# Nanobody variants against a Streptomyces STAS domain-containing protein

The target is a STAS domain-containing protein from Streptomyces: MVSHALEQGVLVVTVHDDPGSDGRAVLLARISDLVKGHAPTSLVLVLDGPAAADSAVGVVLRVHRLCSRLGLVMSVATHSAPVRRLLEADADAGGTRLVVLARADTAIRLTAAALTAAA

The starting nanobody, numbered sequentially along its chain: QVQLVESGGALVQPGGSLRLSCAASGRSISDYNMRWYRQAPGKEREWVAYIGVSGDVTLYEDSVKGRFTISRDDARNTVYLQMNSLKPEDTAVYYCAAQDPRSRPPLLYWGQGTQVTVSS

This is the structural model for those sequences.
């Protein structure tokens, strides 16, 4: 299951469970719906606990392709170094850069939109 | 830097229509994703509509789908928001925003806003 929060244009989606091979399509659809429904300036995807699994990597990369098409900045946070390595190795060089971090709070701070007042 | 000026805000009755304009200067909007936001009194600014650099991708917040249409005219350096079937809950200051899709970190350039009031 996933939870989400939206603050100042940053959509934070936390994945709580390993989707397994059967749950990947449902997870992708849910994250995609949240991205399209909120049109954030940046997405922070958190793989929490059991969700930090190899089965989630493909979903993360497909979400990244969506964000790249929409021009959205995407970060992923996970405590799993092996999962971070897989994500870094597979990131699409031709799209919006995928930022891979260990900590969710760092990801949120780094991707928050800056306000610029029009003169 | 791109500068944005919104216009077209007015007082209208429920069920009415308005077209907001967002005139850009300093830079061409052709390189930017363009967005509309709104902020009602006492509330956080919320996203309303999005149009990508190519114009082929448009997205809308659920409460305005079917009623609002975002468009861009890159030759006139202007973005529009057509608002139909207006409701009192649409009352807000409306802001145009430009986002360079290649910008890291993600940075929005904001206009000053235009007031829309929907009341009997």
């Amino acid at each position: 299951m996933v939870s989400h929060a939206l603050e100042q244009g940053v959509l934070v989606v936390t994945v709580h469970d390993d989707p397994g091979s059967d749950g990947r399509a449902v997870l992708l659809a849910r994250i995609s719906d949240l991205v399209k429904g909120h049109a954030p300036t940046s997405l922070v995807l958190v793989l929490d606990g059991p969700a930090a699994a190899d089965s989630a990597v493909g979903v993360v990369l497909r979400v990244h392709r969506l964000c790249s098409r929409l021009g959205l900045v995407m970060s992923v946070a996970t405590h799993s170094a092996p999962v971070r390595r897989l994500l870094e190795a597979d990131a699409d060089a031709g799209g919006t850069r995928l930022v891979v971090l260990a900590r969710a709070d760092t990801a949120i701070r780094l991707t928050a939109a800056a306000l610029t007042a029009a003169a | 830097q791109v500068q944005l000026v919104e216009s077209g805000g007015a007082l209208v009755q429920p069920g009415g229509s308005l077209r907001l304009s967002c005139a850009a200067s300093g830079r061409s909007i052709s390189d930017y994703n363009m967005r509309w936001y709104r902020q009602a009194p006492g509330k956080e600014r919320e996203w309303v509509a999005y149009i990508g650099v190519s114009g082929d991708v448009t997205l809308y917040e659920d409460s305005v789908k079917g009623r609002f249409t975002i468009s861009r005219d890159d030759a006139r350096n202007t973005v529009y928001l057509q608002m139909n079937s207006l409701k009192p809950e649409d009352t807000a200051v409306y802001y145009c925003a430009a986002q360079d899709p290649r910008s890291r970190p993600p940075l929005l350039y904001w206009g000053q806003g235009t007031q829309v009031t929907v009341s009997s």

All structures and binding outcomes here are computational estimates, and none has been measured.

1. The first candidate changes asparagine 33 to isoleucine in the binder's CDR1 loop. The asparagine hydrogen-bonds to the backbone of target Leu70. Predicted affinity rises sharply, and this candidate becomes the baseline, the design on which further mutations are made. Ile33 gives up the hydrogen bond and rests against target Gly71. Glycine has no side chain, so a nonpolar group can lie close to its backbone, which may be worth more than a hydrogen bond formed at the cost of shedding water.

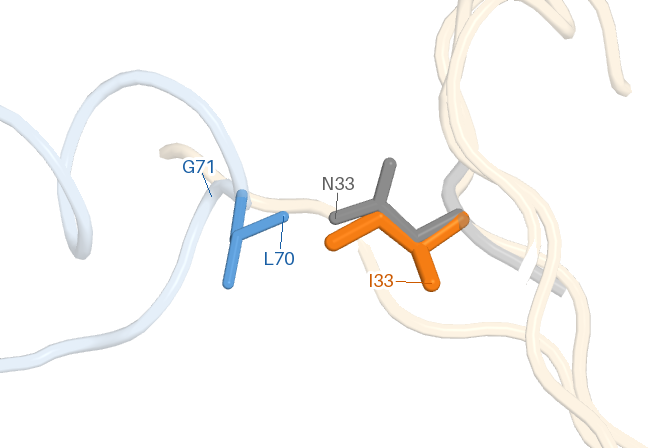
Asparagine 33 to isoleucine beside target Leu70 and Gly71, with the old side chain gray, the new one orange and target residues blue. Each close-up shows one of several predicted models, with close polar atoms joined by dashes; the text goes by what most predictions agree on, which may be fewer bonds.

2. Two CDR2 mutations come together: glycine 52 to asparagine and valine 57 to isoleucine. Gly52 has no stable contact with the target, while Val57 lies against target Leu70. The modelled interface improves, and both mutations join the baseline. Asn52 only grazes target Arg69, and Ile57 stays on Leu70. Its extra carbon may cover that leucine more fully, though the two contributions cannot be separated.

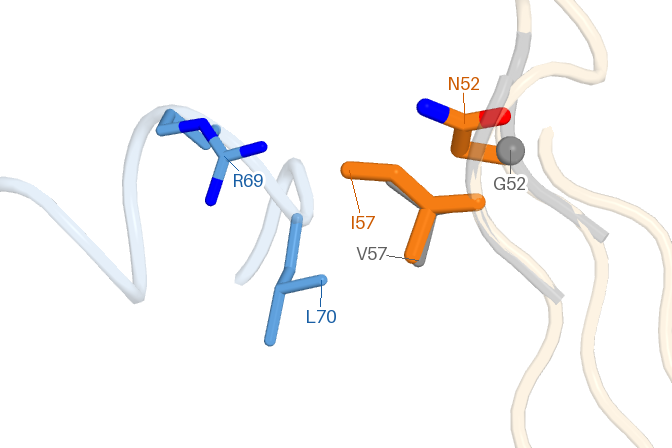
Valine 57 to isoleucine and glycine 52 to asparagine, with target Arg69 and Leu70.

3. In CDR3, the mutation is leucine 107 to phenylalanine. The leucine contacts target Ala114. Predicted binding is essentially unchanged, so the baseline keeps leucine. The ring touches target Ala114 and Thr116, and binder Pro106 gains contact with target Thr41, but these additions appear to be worth little.

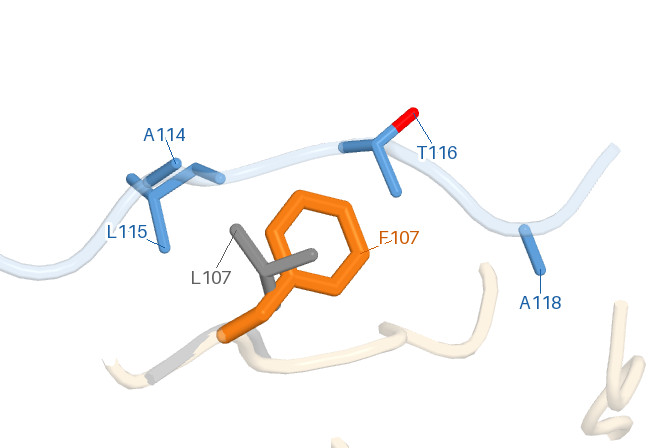
Leucine 107 to phenylalanine near target Ala114, Leu115, Thr116 and Ala118.

4. This candidate combines arginine 35 to lysine in CDR1 with isoleucine 57 to phenylalanine. Arg35 hydrogen-bonds to the backbone of target Ala39 and Pro40 and leans on Thr41, while Ile57 covers target Leu70. Predicted binding is far weaker, and neither mutation is kept. The binder cannot be placed reliably, so its new contacts are unknown. Lysine keeps the charge but lacks arginine's flat, branched array of hydrogen-bond donors, and phenylalanine may be too bulky beside Leu70. Either could be responsible.

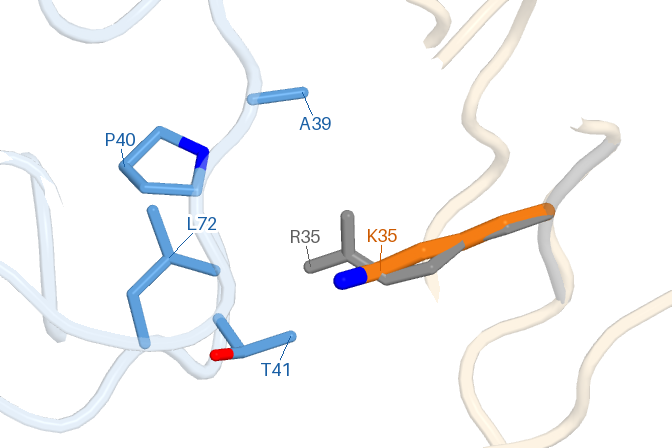
Arginine 35 to lysine, overlaid on the baseline pose, with target Ala39, Pro40, Thr41 and Leu72.

5. Next come isoleucine 33 to phenylalanine and isoleucine 57 to tyrosine. The isoleucines sit against target Gly71 and Leu70, respectively. The modelled interface deteriorates severely, and the baseline stands. No dependable binding arrangement emerges. Two large rings aimed at adjacent target residues may crowd a patch that accommodates smaller aliphatic groups.

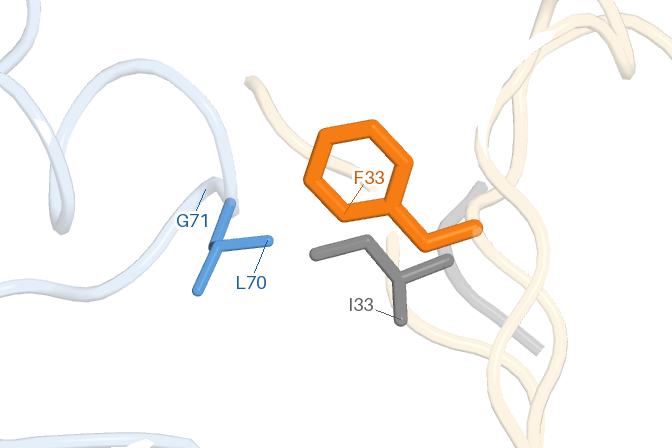
Isoleucine 33 to phenylalanine beside target Leu70 and Gly71.

6. Here isoleucine 57 to tyrosine is paired with glutamine 99 to tyrosine in CDR3. In the baseline, Ile57 touches target Leu70 and Gln99 touches target Thr41. The candidate is expected to be a much weaker binder and is set aside. Its position on the target is uncertain. Every candidate with a ring at 57 has fared badly, which suggests limited room there, but each carries a second mutation that could also explain the loss.

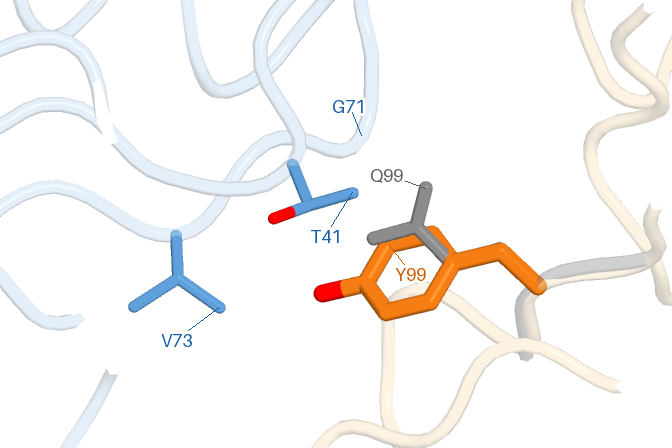
Glutamine 99 to tyrosine, superimposed on the baseline pose, with target Thr41, Gly71 and Val73.

7. The mutations are arginine 35 to tryptophan and, in CDR3, leucine 108 to tyrosine. Both original residues contact target Thr41, and the arginine also bonds to the backbone of Ala39 and Pro40. Predicted affinity falls steeply, and both mutations are dropped. There is no trustworthy model of the complex. Tryptophan probably cannot reproduce arginine's hydrogen bonds, and added bulk around Thr41 may compound the problem.

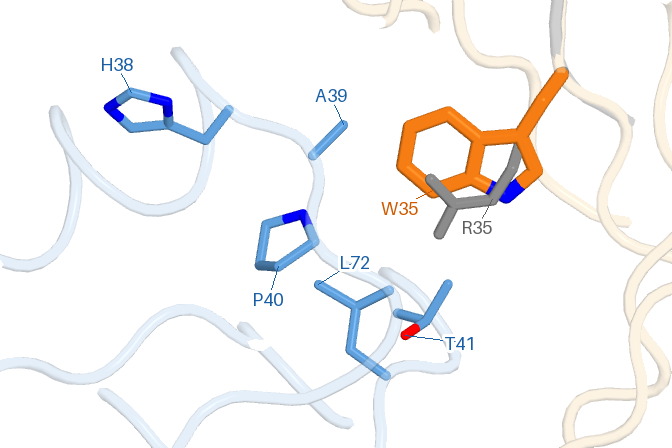
Arginine 35 to tryptophan, placed on the baseline pose, with target His38, Ala39, Pro40 and Thr41.

8. Changing leucine 107 to alanine shortens a side chain that rests on target Ala114. Predicted affinity holds about level, and the baseline is retained. Ala107 only brushes Ala114, but binder Leu108 and Trp110 form backbone-to-backbone hydrogen bonds with target Ala114 and Thr116, respectively, and binder Gln3 meets target Ala119. These contacts may offset the lost packing. Since phenylalanine is also neutral here, a simpler reading is that side chain 107 contributes little.

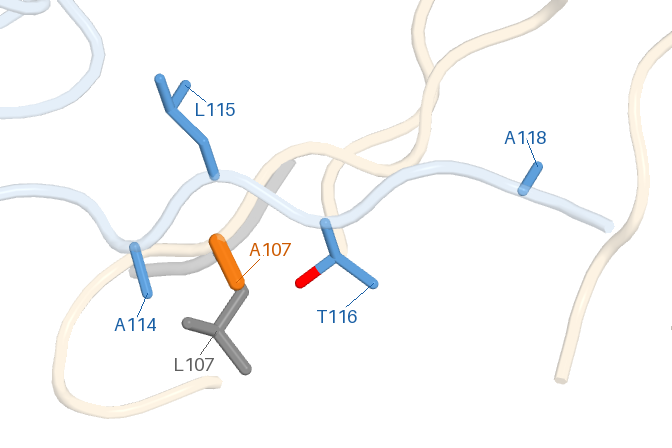
Leucine 107 to alanine near target Ala114, Leu115, Thr116 and Ala118.

9. This candidate changes isoleucine 33 to serine, at the contact with target Gly71. Predicted binding is much weaker, so isoleucine stays. Ser33 makes no lasting contact, and binder Pro106 loses target Thr111. Binder Asn52 gains a hydrogen bond to the backbone of target Arg69, and binder Ile57 reaches that residue too, without making up the difference. This single mutation supports the inference that position 33 needs enough nonpolar surface to cover Gly71.

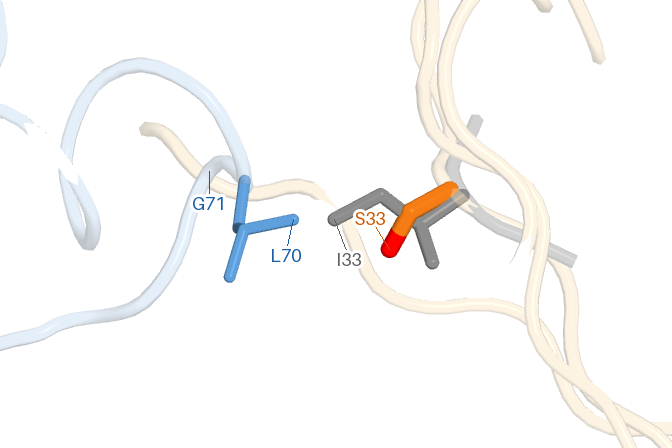
Isoleucine 33 to serine beside target Leu70 and Gly71.

10. Arginine 35 to threonine is combined with tyrosine 50 to aspartate in CDR2. Arg35 engages the target from Ala39 to Thr41, while Tyr50 lies against target Ala39 and Leu70 and hydrogen-bonds to the Leu70 backbone. The modelled interface deteriorates greatly, and the pair is discarded. No clear docking geometry remains. Both replacements are probably too short to preserve the contacts, and aspartate would bring a negative charge near nonpolar groups and backbone carbonyls.

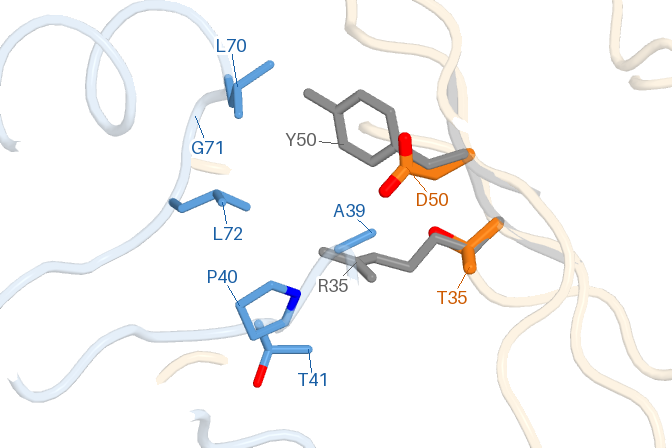
Tyrosine 50 to aspartate and arginine 35 to threonine, with target Ala39 to Thr41 and Leu70 to Leu72.

11. The sole mutation is glutamine 99 to arginine, replacing a residue that lies against target Thr41. Predicted affinity falls a long way, and the baseline keeps glutamine. Arg99 hydrogen-bonds to the backbone of target Gly71 instead of resting on Thr41, and binder Pro106 loses target Thr111. The longer, charged side chain may unsettle the seating of CDR3 by more than its new bond repays.

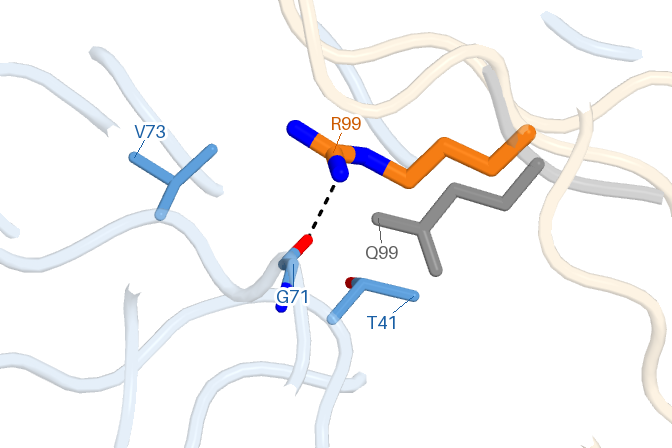
Glutamine 99 to arginine among target Thr41, Gly71 and Val73.

12. Within CDR3, glutamine 99 to histidine accompanies proline 106 to leucine. The glutamine contacts target Thr41, and the proline contacts target Val73 and Thr111. This is expected to be a weaker binder and is not carried forward. His99 only skims Thr41 and Gly71. Leu106 meets target Thr41 and Leu115 and forms a backbone-to-backbone hydrogen bond with Ala114. Binder Ile57 gains target Arg69, while binder Arg104 leaves Val73. Looser packing at 99 or the loss of proline's rigidity could account for the decline.

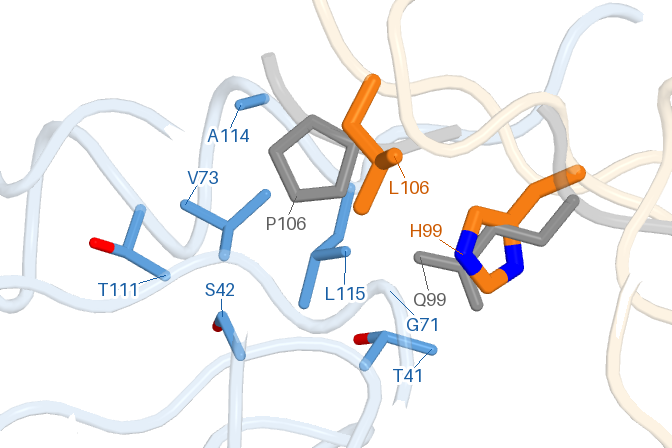
Proline 106 to leucine and glutamine 99 to histidine, with target Thr41, Gly71, Val73, Thr111, Ala114 and Leu115.

13. Glutamine 99 to arginine now comes with leucine 107 to proline. The original residues touch target Thr41 and Ala114, respectively. Predicted binding is far weaker, leaving the baseline in place. The model settles on no reliable complex. Arginine at 99 causes a large predicted loss by itself, so this candidate says little about proline at 107.

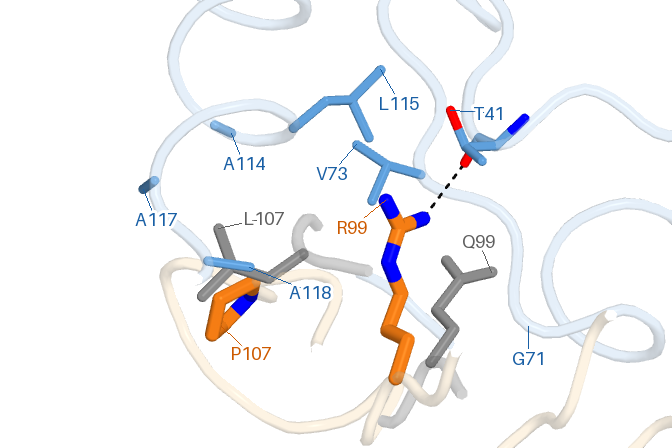
Glutamine 99 to arginine and leucine 107 to proline, with target Thr41, Gly71, Val73, Ala114 and Leu115.

14. This candidate changes isoleucine 33 to leucine and, in CDR3, proline 105 to tyrosine. Ile33 sits on target Gly71 and Pro105 on target Ala114. Predicted affinity rises, and both mutations enter the baseline. Each new residue keeps its predecessor's partner. Binder Arg104 moves from target Val73 to Arg97, lying against it and hydrogen-bonding to it through backbone, and binder Pro106 gains target Thr41. Removing a proline may let the loop settle differently, or leucine may fit Gly71 better, but neither mutation is tested alone.

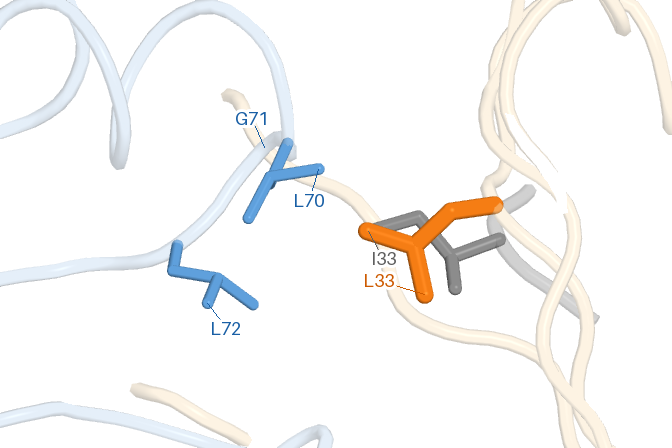
Isoleucine 33 to leucine beside target Leu70, Gly71 and Leu72.

15. The next pair is arginine 104 to tyrosine and leucine 107 to tryptophan. Arg104 has its packing and backbone hydrogen bond with target Arg97, which puts like charges close together. Leu107 lightly touches target Ala114, Leu115, Ala117 and Ala118. Predicted binding stays about the same, and neither mutation is adopted. Tyr104 preserves both Arg97 interactions without the charge, Trp107 rests on Ala114 and Ala117, and binder Pro106 loses target Leu115. The repulsion may be mild, or gains and losses may cancel.

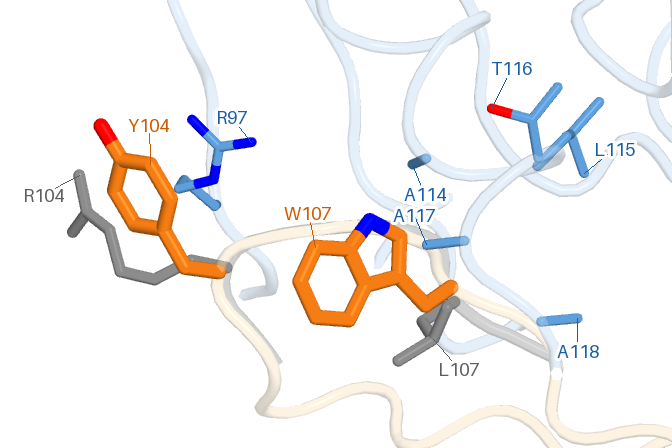
Leucine 107 to tryptophan and arginine 104 to tyrosine, with target Arg97 and Ala114 to Ala118.

16. Leucine 33 to threonine is paired with arginine 104 to proline. Leu33 covers target Gly71, and Arg104 engages target Arg97. The modelled interface deteriorates, so the baseline stands. Thr33 makes only glancing contact with target Leu70 and Gly71. Pro104 still touches Arg97 but lacks the backbone hydrogen bond, and binder Pro106 loses target Leu115. A small polar residue at 33 probably packs poorly, as serine does, and proline's constrained backbone may add to the loss.

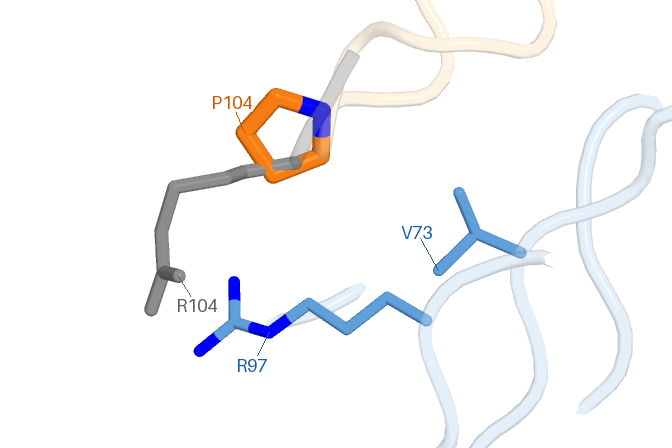
Arginine 104 to proline near target Val73 and Arg97.

The best design overall is candidate 14, which is expected to be a much stronger binder than the start. It carries asparagine 33 to leucine, glycine 52 to asparagine, valine 57 to isoleucine and proline 105 to tyrosine.

Its sequence is: QVQLVESGGALVQPGGSLRLSCAASGRSISDYLMRWYRQAPGKEREWVAYINVSGDITLYEDSVKGRFTISRDDARNTVYLQMNSLKPEDTAVYYCAAQDPRSRYPLLYWGQGTQVTVSS

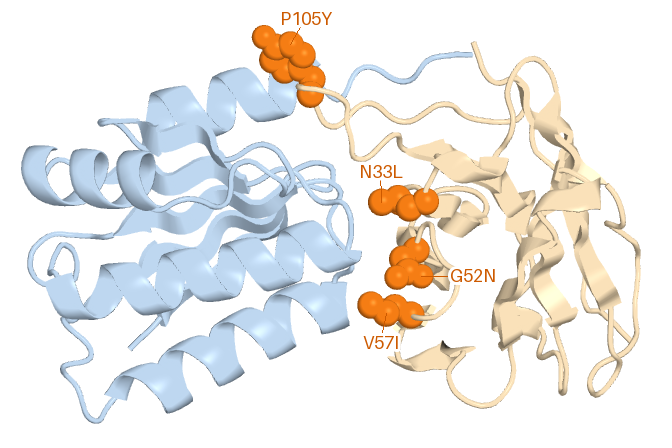
The whole final complex, with the target pale blue, the binder pale orange and side chains that differ from the start as orange spheres.

The predictions favor a binder that covers target Leu70 and Gly71 with medium-sized aliphatic side chains: leucine or isoleucine at 33 and isoleucine at 57, alongside Tyr50 and its hydrogen bond to the target backbone. At target Ala39 to Thr41, they favor keeping binder Arg35 for its hydrogen bonds, with Gln99 and Leu108 against Thr41. Framework Trp47 and Leu59 contact target His38 and Lys36, respectively, but are never varied. In CDR3, the preferred design places Tyr105 and Pro106 against target Ala114 and keeps a backbone hydrogen bond between position 104 and target Arg97, while position 107 tolerates nonpolar side chains both small and large.

The clearest things to avoid are serine at 33 and arginine at 99, each of which greatly weakens predicted binding alone. Paired mutations also argue, less directly, against rings at 33, 57 or 99 and against replacing Arg35 or Tyr50.